# Design review of a minibinder against an HxlR-type protein

The target is an HTH hxlR-type domain-containing protein from Mycobacteriales.

Target sequence: MKRAVGKSTCPMNMFLEVFGDPWTLLVLRDMLLVGKRRPVEFLDSAERISTSVLLDRLKRLEAANLVARVGSGERNQVHYVPTERAVDALPVLFEMALWSMEHEPHAQPLDQVITRIRSDPDDYIAEIRAELDREMSESAGAGR

Starting binder sequence: STVEEILERIENDPDIDEDTMLRYLHMAFDGKLTDEEFDAVEAFVEKGDAEAIERLRAAGLSEPARNAIRLVEAWARQQ

The two are predicted to dock like this:
């Protein structure tokens, strides 16, 4: 599908078209680094995301193939899981955190996350990907 | 509260579609409704099945079910 005529094809602009608002990357942080899946978990955030903003951002992430909305083992329960495309954004989230730790005097360490980002970031990404693969295998075994 | 936030949104936006309303229900009531309660509220949203809601009322409403019915009825009045 072609992009609208007149919009820049600069890679930074194209990235901002997907991620360029205050909430999208925070939802991905919670999903990829904290492991949130259920709606109630996303609403329990330090930044206090509202229900309507969360819903809008999850719908946009689904449309961008960054998030899949899936049923749980119980009927009428839904979970939100990251796709491989979303996992590929982890280096961007890492650089966001590192910039803030260097330049913002009030930034606080994210427990073990910052340590992993500084020491073995590729292994950390591989671990996150492996855990997601296990989660997906267990869901596929549960059926349709 | 999440319920009051959604109710305010419903009252201020007459164009909330069916899919959005169902997503609000999943967000607000994850783990709080029985399958029967959720199925009844979903049938009301998808099919206008008011009898499903009335069967829940007759059986006695839990607080989450009362709130879910409150939301979908407010939404339906905006349609």
């Amino acid at each position: 599908m072609k992009r609208a005529v007149g919009k820049s094809t600069c890679p930074m602009n194209m990235f901002l078209e997907v991620f360029g608002d205050p909430w999208t990357l925070l939802v991905l942080r919670d999903m990829l680094l904290v492991g949130k899946r259920r709606p109630v978990e996303f609403l329990d955030s330090a930044e206090r995301i509202s229900t309507s903003v969360l819903l809008d951002r999850l719908k946009r992430l689904e449309a961008a193939n960054l998030v899949a909305r899936v049923g749980s083992g119980e009927r009428n329960q839904v979970h939100y899981v990251p796709t491989e495309r979303a996992v590929d954004a982890l280096p961007v989230l890492f650089e966001m955190a590192l910039w803030s730790m260097e330049h913002e005097p009030h930034a606080q360490p994210l427990d073990q996350v910052i340590t992993r980002i500084r020491s073995d970031p590729d292994d950390y990404i591989a671990e996150i990907r492996a855990e997601l693969d296990r989660e997906m295998s267990e869901s596929a075994g549960a059926g349709r | 509260s999440t319920v009051e936030e959604i109710l305010e949104r419903i009252e201020n936006d007459p164009d909330i579609d069916e899919d959005t309303m169902l997503r609000y229900l999943h967000m607000a009531f994850d783990g709080k409704l029985t399958d029967e309660e959720f199925d009844a509220v979903e049938a009301f949203v998808e099919k206008g099945d008011a009898e499903a809601i009335e069967r829940l009322r007759a059986a006695g409403l839990s607080e989450p079910a009362r709130n879910a019915i409150r939301l979908v009825e407010a939404w339906a009045r905006q349609q």

All structures and binding outcomes here are computer predictions, not measurements.

Round 1. The short version for the binder replacement Phe29Leu: likely better binding, and it becomes the current lead. Neither side chain at this helix 2 position keeps contact with the target. Elsewhere, binder Gly31 gains a backbone-to-backbone hydrogen bond with target Asn76 and binder Phe38 meets target Arg75, while binder Tyr24 leaves target Thr51. The benefit may come indirectly, from how the binder settles.

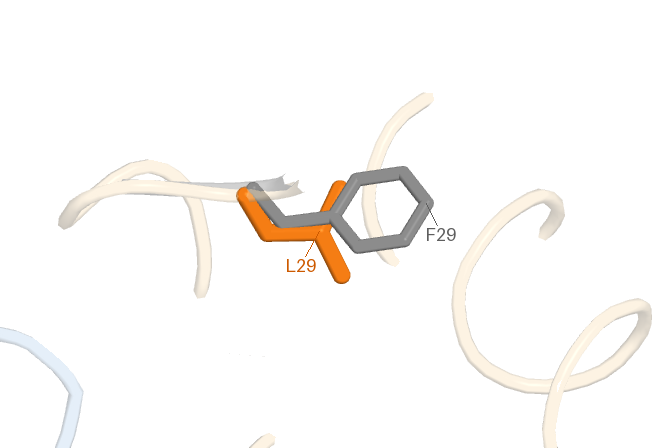
Phe29Leu, with no target residue near enough to draw; close-ups show the old side chain in gray, the new one in orange and target residues in blue. These views use one predicted model apiece and draw its polar contacts as dashes; the description keeps to bonds found in a majority of the models.

Round 2. In the Asp35Leu variant, the binder's predicted hold on the target is far weaker, so the current lead stays. Asp35, in helix 3, only grazes target Arg75, and the variant cannot be placed reliably. So faint a contact hardly explains the loss, though a greasy side chain may suit this polar neighborhood poorly.

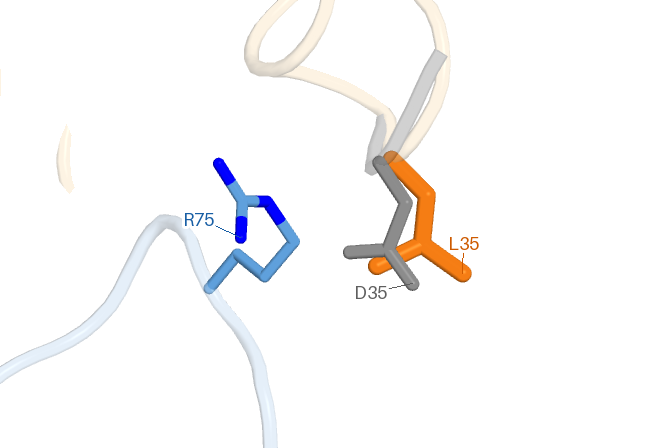
Asp35Leu laid onto the earlier design's pose, beside target Arg75.

Round 3. With Thr20Asp, modelled binding holds steady, and the replacement is not kept. This helix 2 position trades a hydrogen bond to target Lys59 for a salt bridge. Binder Arg9 gains contacts with target Ser52 and Leu55, while binder Glu5 and Met27 each lose one with target Thr51, so gains and losses may cancel.

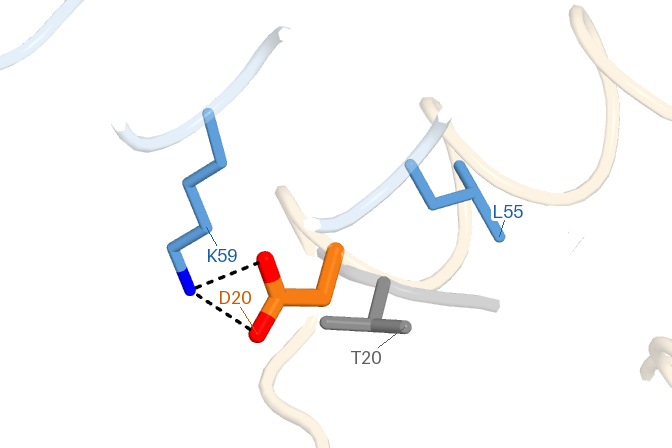
Thr20Asp with target Leu55 and Lys59.

Round 4. Predicted binding to the target, given Asp30Val, drops sharply, and the aspartate stays. From the loop after helix 2, Asp30 forms a salt bridge with target Arg38 and rests against target Val40. Valine cannot pair with the arginine's charge, a plausible reason why no dependable complex emerges.

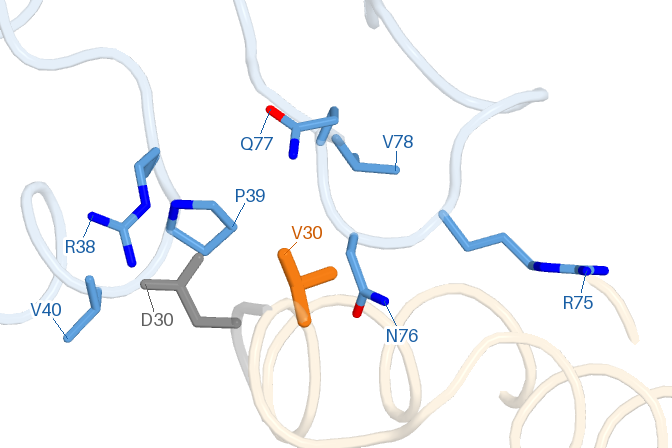
Asp30Val among target Arg38, Pro39, Val40 and Arg75 through Val78.

Round 5. Our model suggests that Arg9Asn with Asp35Asn greatly enhances recognition of the target, and both enter the current lead. In helix 1, Arg9 only brushes target Ser52, whereas the shorter Asn9 hydrogen-bonds to target Thr51. Binder Asn35 remains peripheral, skimming target Glu74, Arg75 and Asn76. Binder Asp19 gains a salt bridge with target Arg69, and binder Thr20 and Tyr24 settle against target Leu55 and Thr51, respectively. Neither replacement can be credited alone.

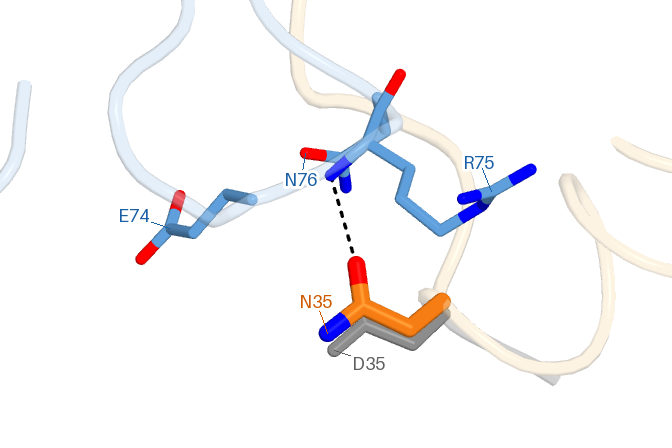
Asp35Asn with target Glu74, Arg75 and Asn76.

Round 6. The short version for His26Met: likely much worse binding, so it is set aside. His26, in helix 2, hydrogen-bonds to the backbone of target Arg75 and lies against target Asn76, Gln77 and Val78. The variant's placement is uncertain, perhaps because methionine offers neither the flat ring nor its hydrogen-bonding nitrogens.

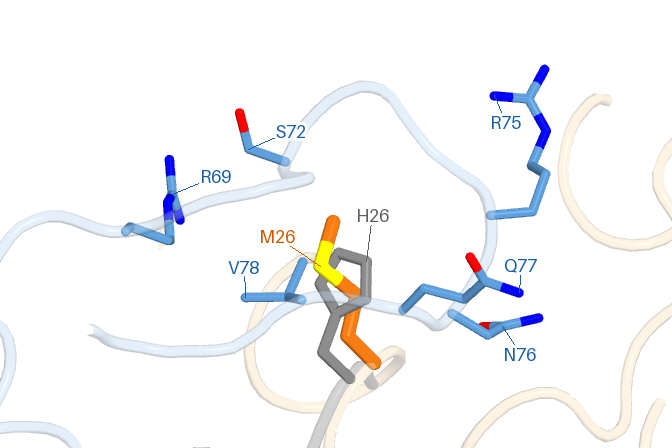
His26Met with target Arg69, Ser72 and Arg75 through Val78.

Round 7. In the variant combining Leu33Lys and Phe38Arg, the computed hold on the target is far weaker, and neither is kept. The backbone of binder loop residue Leu33 hydrogen-bonds to target Asn76, while Phe38 in helix 3 leans on target Arg75 and Asn76. No reliable arrangement is found for the variant. Added positive charge near target Arg75 or loss of the aromatic ring could be responsible.

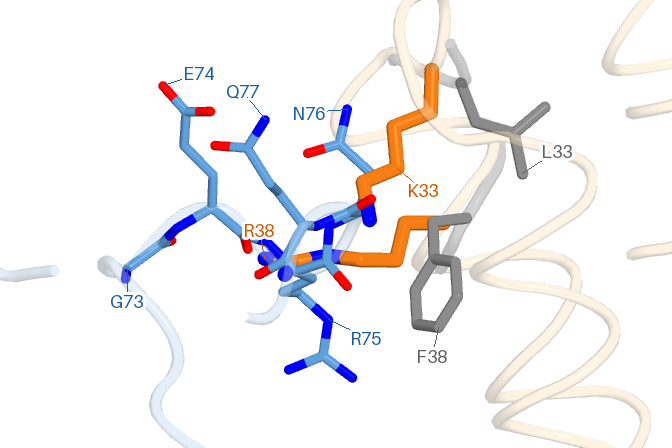
Phe38Arg and Leu33Lys laid onto the earlier design's pose, with target Gly73 through Gln77.

Round 8. With Ile6His, predicted binding weakens greatly, and the isoleucine remains. Ile6 in helix 1 sits against target Thr51, and the variant has no trustworthy bound structure. A polar ring probably fits poorly where a branched hydrocarbon meets the threonine.

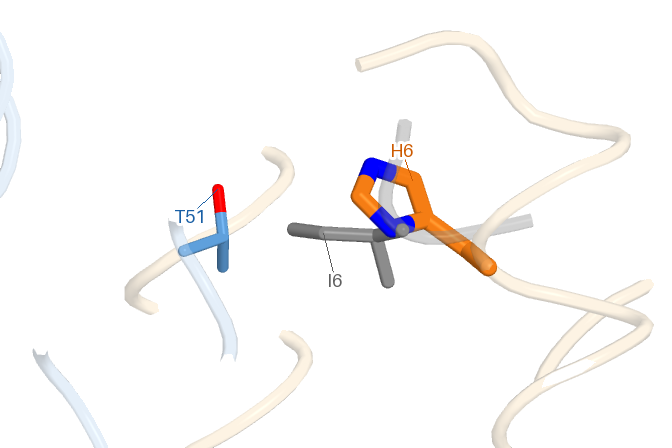
Ile6His beside target Thr51.

Round 9. Expected binding, given Tyr24Ile and Gly31Asn, drops steeply, and the pair is discarded. In helix 2, Tyr24 covers target Thr51 and Leu55, but isoleucine reaches only Leu55. In the binder loop, Asn31 exchanges glycine's backbone bond with target Asn76 for hydrogen bonds to target Gln77 and Val78, and lies against all three. Binder Asp30 meets target Val40, but binder Glu5 loses its hydrogen bonds and packing with target Thr51. The losses around that threonine seem to outweigh the gains.

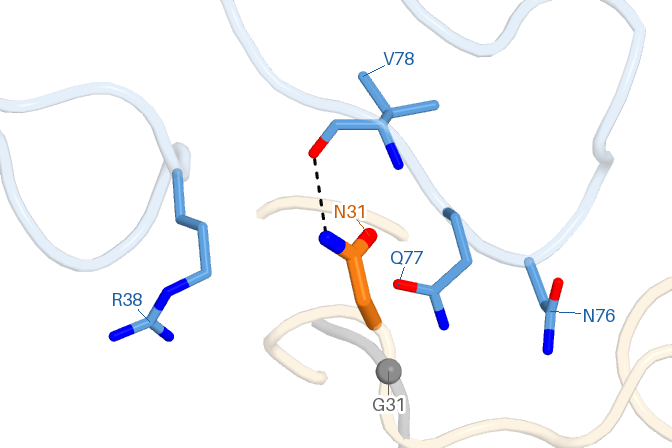
Gly31Asn with target Arg38, Asn76, Gln77 and Val78.

Round 10. Our model suggests that Leu33Met has little effect on recognition of the target, so the current lead keeps leucine. Both residues make the same hydrogen bond from the binder's loop backbone to target Asn76, which may be why a similar hydrophobic side chain is tolerated.

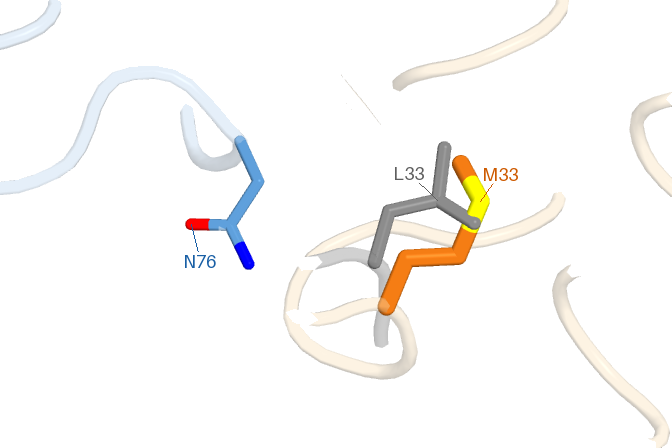
Leu33Met beside target Asn76.

Round 11. The short version for Glu5Asn with Asp30His: likely much worse binding, and neither goes forward. Glu5 in helix 1 hydrogen-bonds to both the backbone and side chain of target Thr51, which the shorter asparagine scarcely reaches. Binder His30 touches target Arg38, Gln77 and Val78 and bonds to the Val78 backbone, but the salt bridge is gone. Binder Thr20 and His26 also lose packing with target Leu55 and Gln77, respectively. Removing either carboxylate could account for the decline.

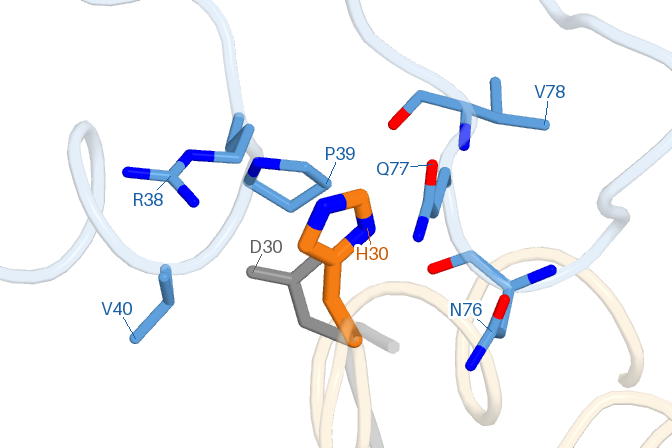
Asp30His with target Arg38 through Val40 and Asn76 through Val78.

Round 12. In the variant with His26Arg and Glu42Arg, the binder's modelled hold is much weaker, and the current lead stands. The pair removes the histidine that fits against the target's Arg75 to Val78 stretch and reverses the helix 3 charge that pairs with target Arg75. Crowding and repulsion are both plausible, but the variant's structure is too uncertain to tell.

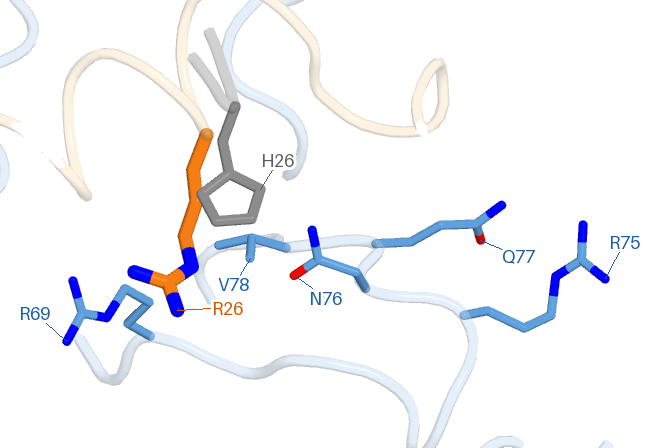
His26Arg with target Arg69 and Arg75 through Val78.

Round 13. With Arg23Gly, computed binding weakens, so the arginine stays. Arg23 in helix 2 lies along target Leu55, Lys59 and Arg69 and forms a salt bridge with target Glu62. Glycine retains only a glancing contact with Leu55. A new salt bridge from binder Asp17 to target Lys59 and contact between binder Asp30 and target Val40 apparently fail to compensate.

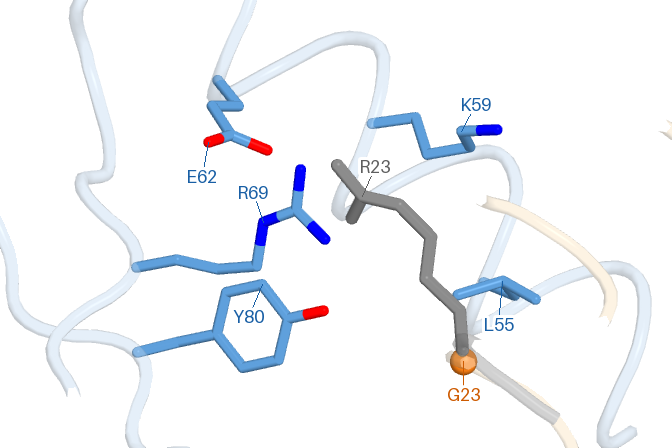
Arg23Gly with target Leu55, Lys59, Glu62, Arg69 and Tyr80.

Round 14. Predicted binding, given Glu8Ser, stays level, and the replacement is not adopted. Neither residue at this helix 1 position has a lasting contact with the target. Binder Asp30 again picks up target Val40, without evident benefit.

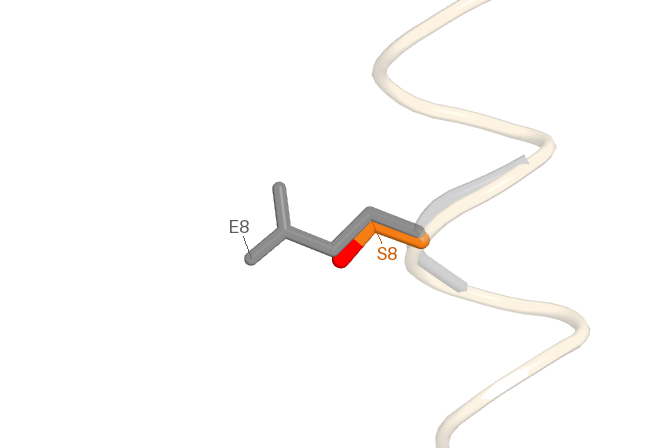
Glu8Ser, with no target residue near enough to draw.

Round 15. Our model suggests that Thr2Ile enhances recognition of the target, and it joins the current lead. At the start of helix 1, threonine only skims target Leu43 and Thr51, whereas isoleucine nestles against Leu43. This hydrophobic pairing is the likely source of the gain, since the accompanying contact between binder Asp30 and target Val40 also appears in round 14.

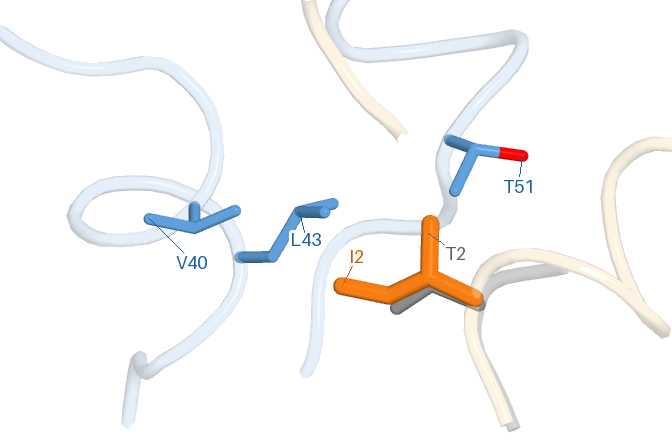
Thr2Ile with target Val40, Leu43 and Thr51.

Round 16. The short version for Asp19His: likely worse binding, so it is dropped. In the current lead, Asp19 of helix 2 only brushes target Lys59 and Arg69, and histidine makes no persistent contact. Direct contacts explain little here, but longer-range attraction between the aspartate and those positive residues may matter.

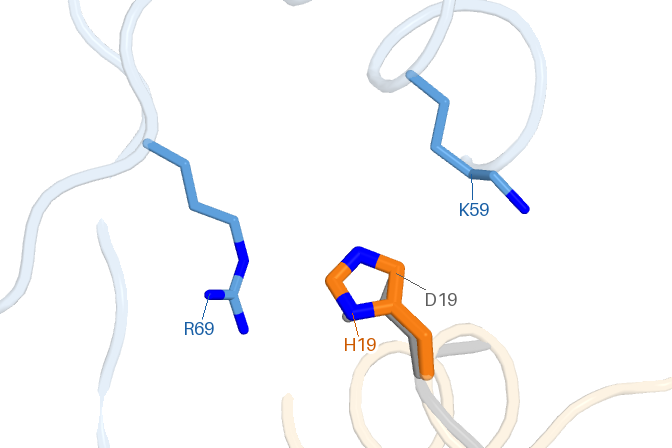
Asp19His with target Lys59 and Arg69.

Round 17. In the Arg23Glu variant, the predicted hold on the target is far weaker, and arginine again stays. Glutamate still touches target Leu55 and Arg69, and even gains a salt bridge with Arg69 and a hydrogen bond to target Tyr80. However, its contacts no longer include target Glu62 or Lys59, and binder Thr20 leaves target Leu55. Together with round 13, this suggests that arginine's reach to Glu62 is worth its closeness to the like-charged Arg69.

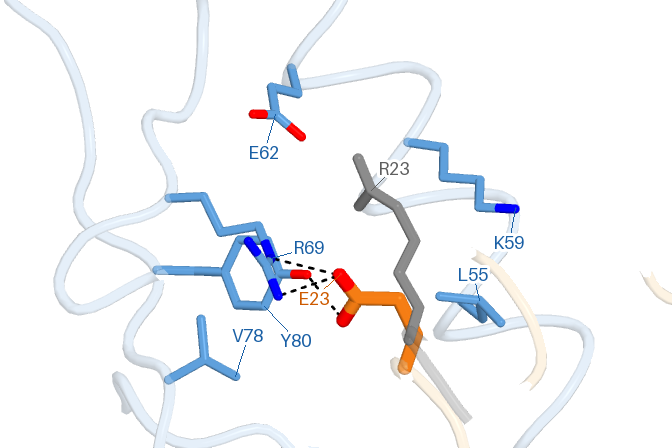
Arg23Glu with target Leu55, Lys59, Glu62, Arg69, Val78 and Tyr80.

Round 18. With Ile2Gly and Tyr24Ser, expected binding weakens severely, and neither is retained. The pair strips away the binder side chains that cover target Leu43, Thr51 and Leu55, and no convincing complex results. Lost hydrophobic packing is a reasonable explanation, though each replacement's share is unknown.

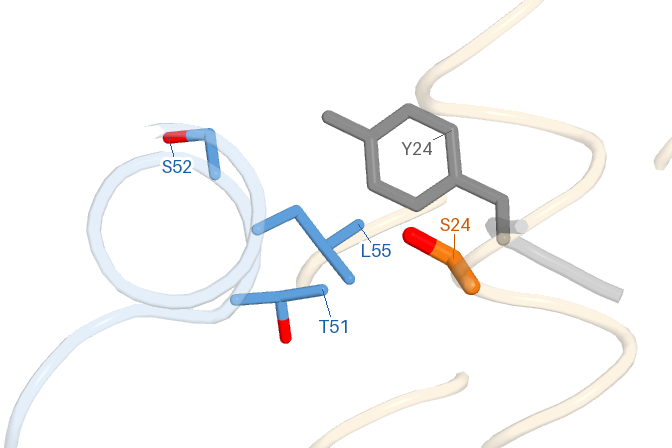
Tyr24Ser with target Thr51, Ser52 and Leu55.

Round 19. Modelled binding, given Asn35Arg, stays level, and the current lead is unchanged. Binder Asn35 lightly touches target Glu74, Arg75 and Asn76, and arginine is just as loosely engaged with target Gly73 and Glu74. Read alongside round 2, this edge position appears to accept varied polar side chains more readily than leucine.

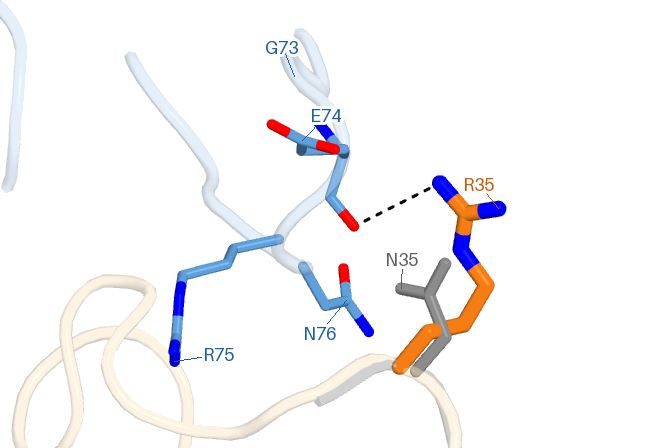
Asn35Arg with target Gly73 through Asn76.

The best design overall is the lead from round 15, carrying Thr2Ile, Arg9Asn, Phe29Leu and Asp35Asn. It is predicted to bind far better than the starting binder, and its interface is modelled with confidence.

Final binder sequence: SIVEEILENIENDPDIDEDTMLRYLHMALDGKLTNEEFDAVEAFVEKGDAEAIERLRAAGLSEPARNAIRLVEAWARQQ

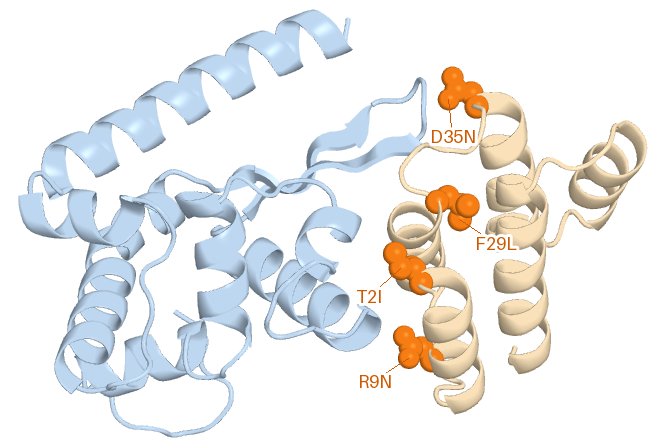
The whole final complex, with the target pale blue, the binder pale orange and side chains that differ from the start as orange spheres.

The predictions favor a binder that surrounds target Thr51 and covers the hydrophobic surface beside it. Binder Glu5 and Asn9 supply hydrogen bonds to the threonine, while Ile6, Tyr24 and Met27 enclose it. Binder Tyr24 and Met27 also cover target Leu55, with the methionine extending to target Pro39, Leu43 and Leu54, although it is never varied. A hydrophobic side chain at binder position 2 adds useful contact with target Leu43.

Around this center, the predictions favor a long positive side chain at binder position 23 for target Glu62, aspartate at 30 for target Arg38, aspartate at 19, and threonine or aspartate at 20 for target Lys59. Binder His26 and Phe38 present rings to the target's Asn76 region. Leucine is preferred to phenylalanine at binder position 29 despite making no steady contact, and there is some freedom at 8, at 33 for methionine, and at 35 for polar residues.

The predictions disfavor histidine at binder position 6 or 19, glycine or glutamate at 23, methionine at 26, valine at 30 and leucine at 35. Shrinking binder Glu5 or Tyr24 and placing arginine at 38 or 42 also look risky, though that evidence comes only from paired replacements. New contacts elsewhere do not rescue the variants that give up the binder's links to target Arg38 or Glu62, or most of its Glu5 grip on target Thr51.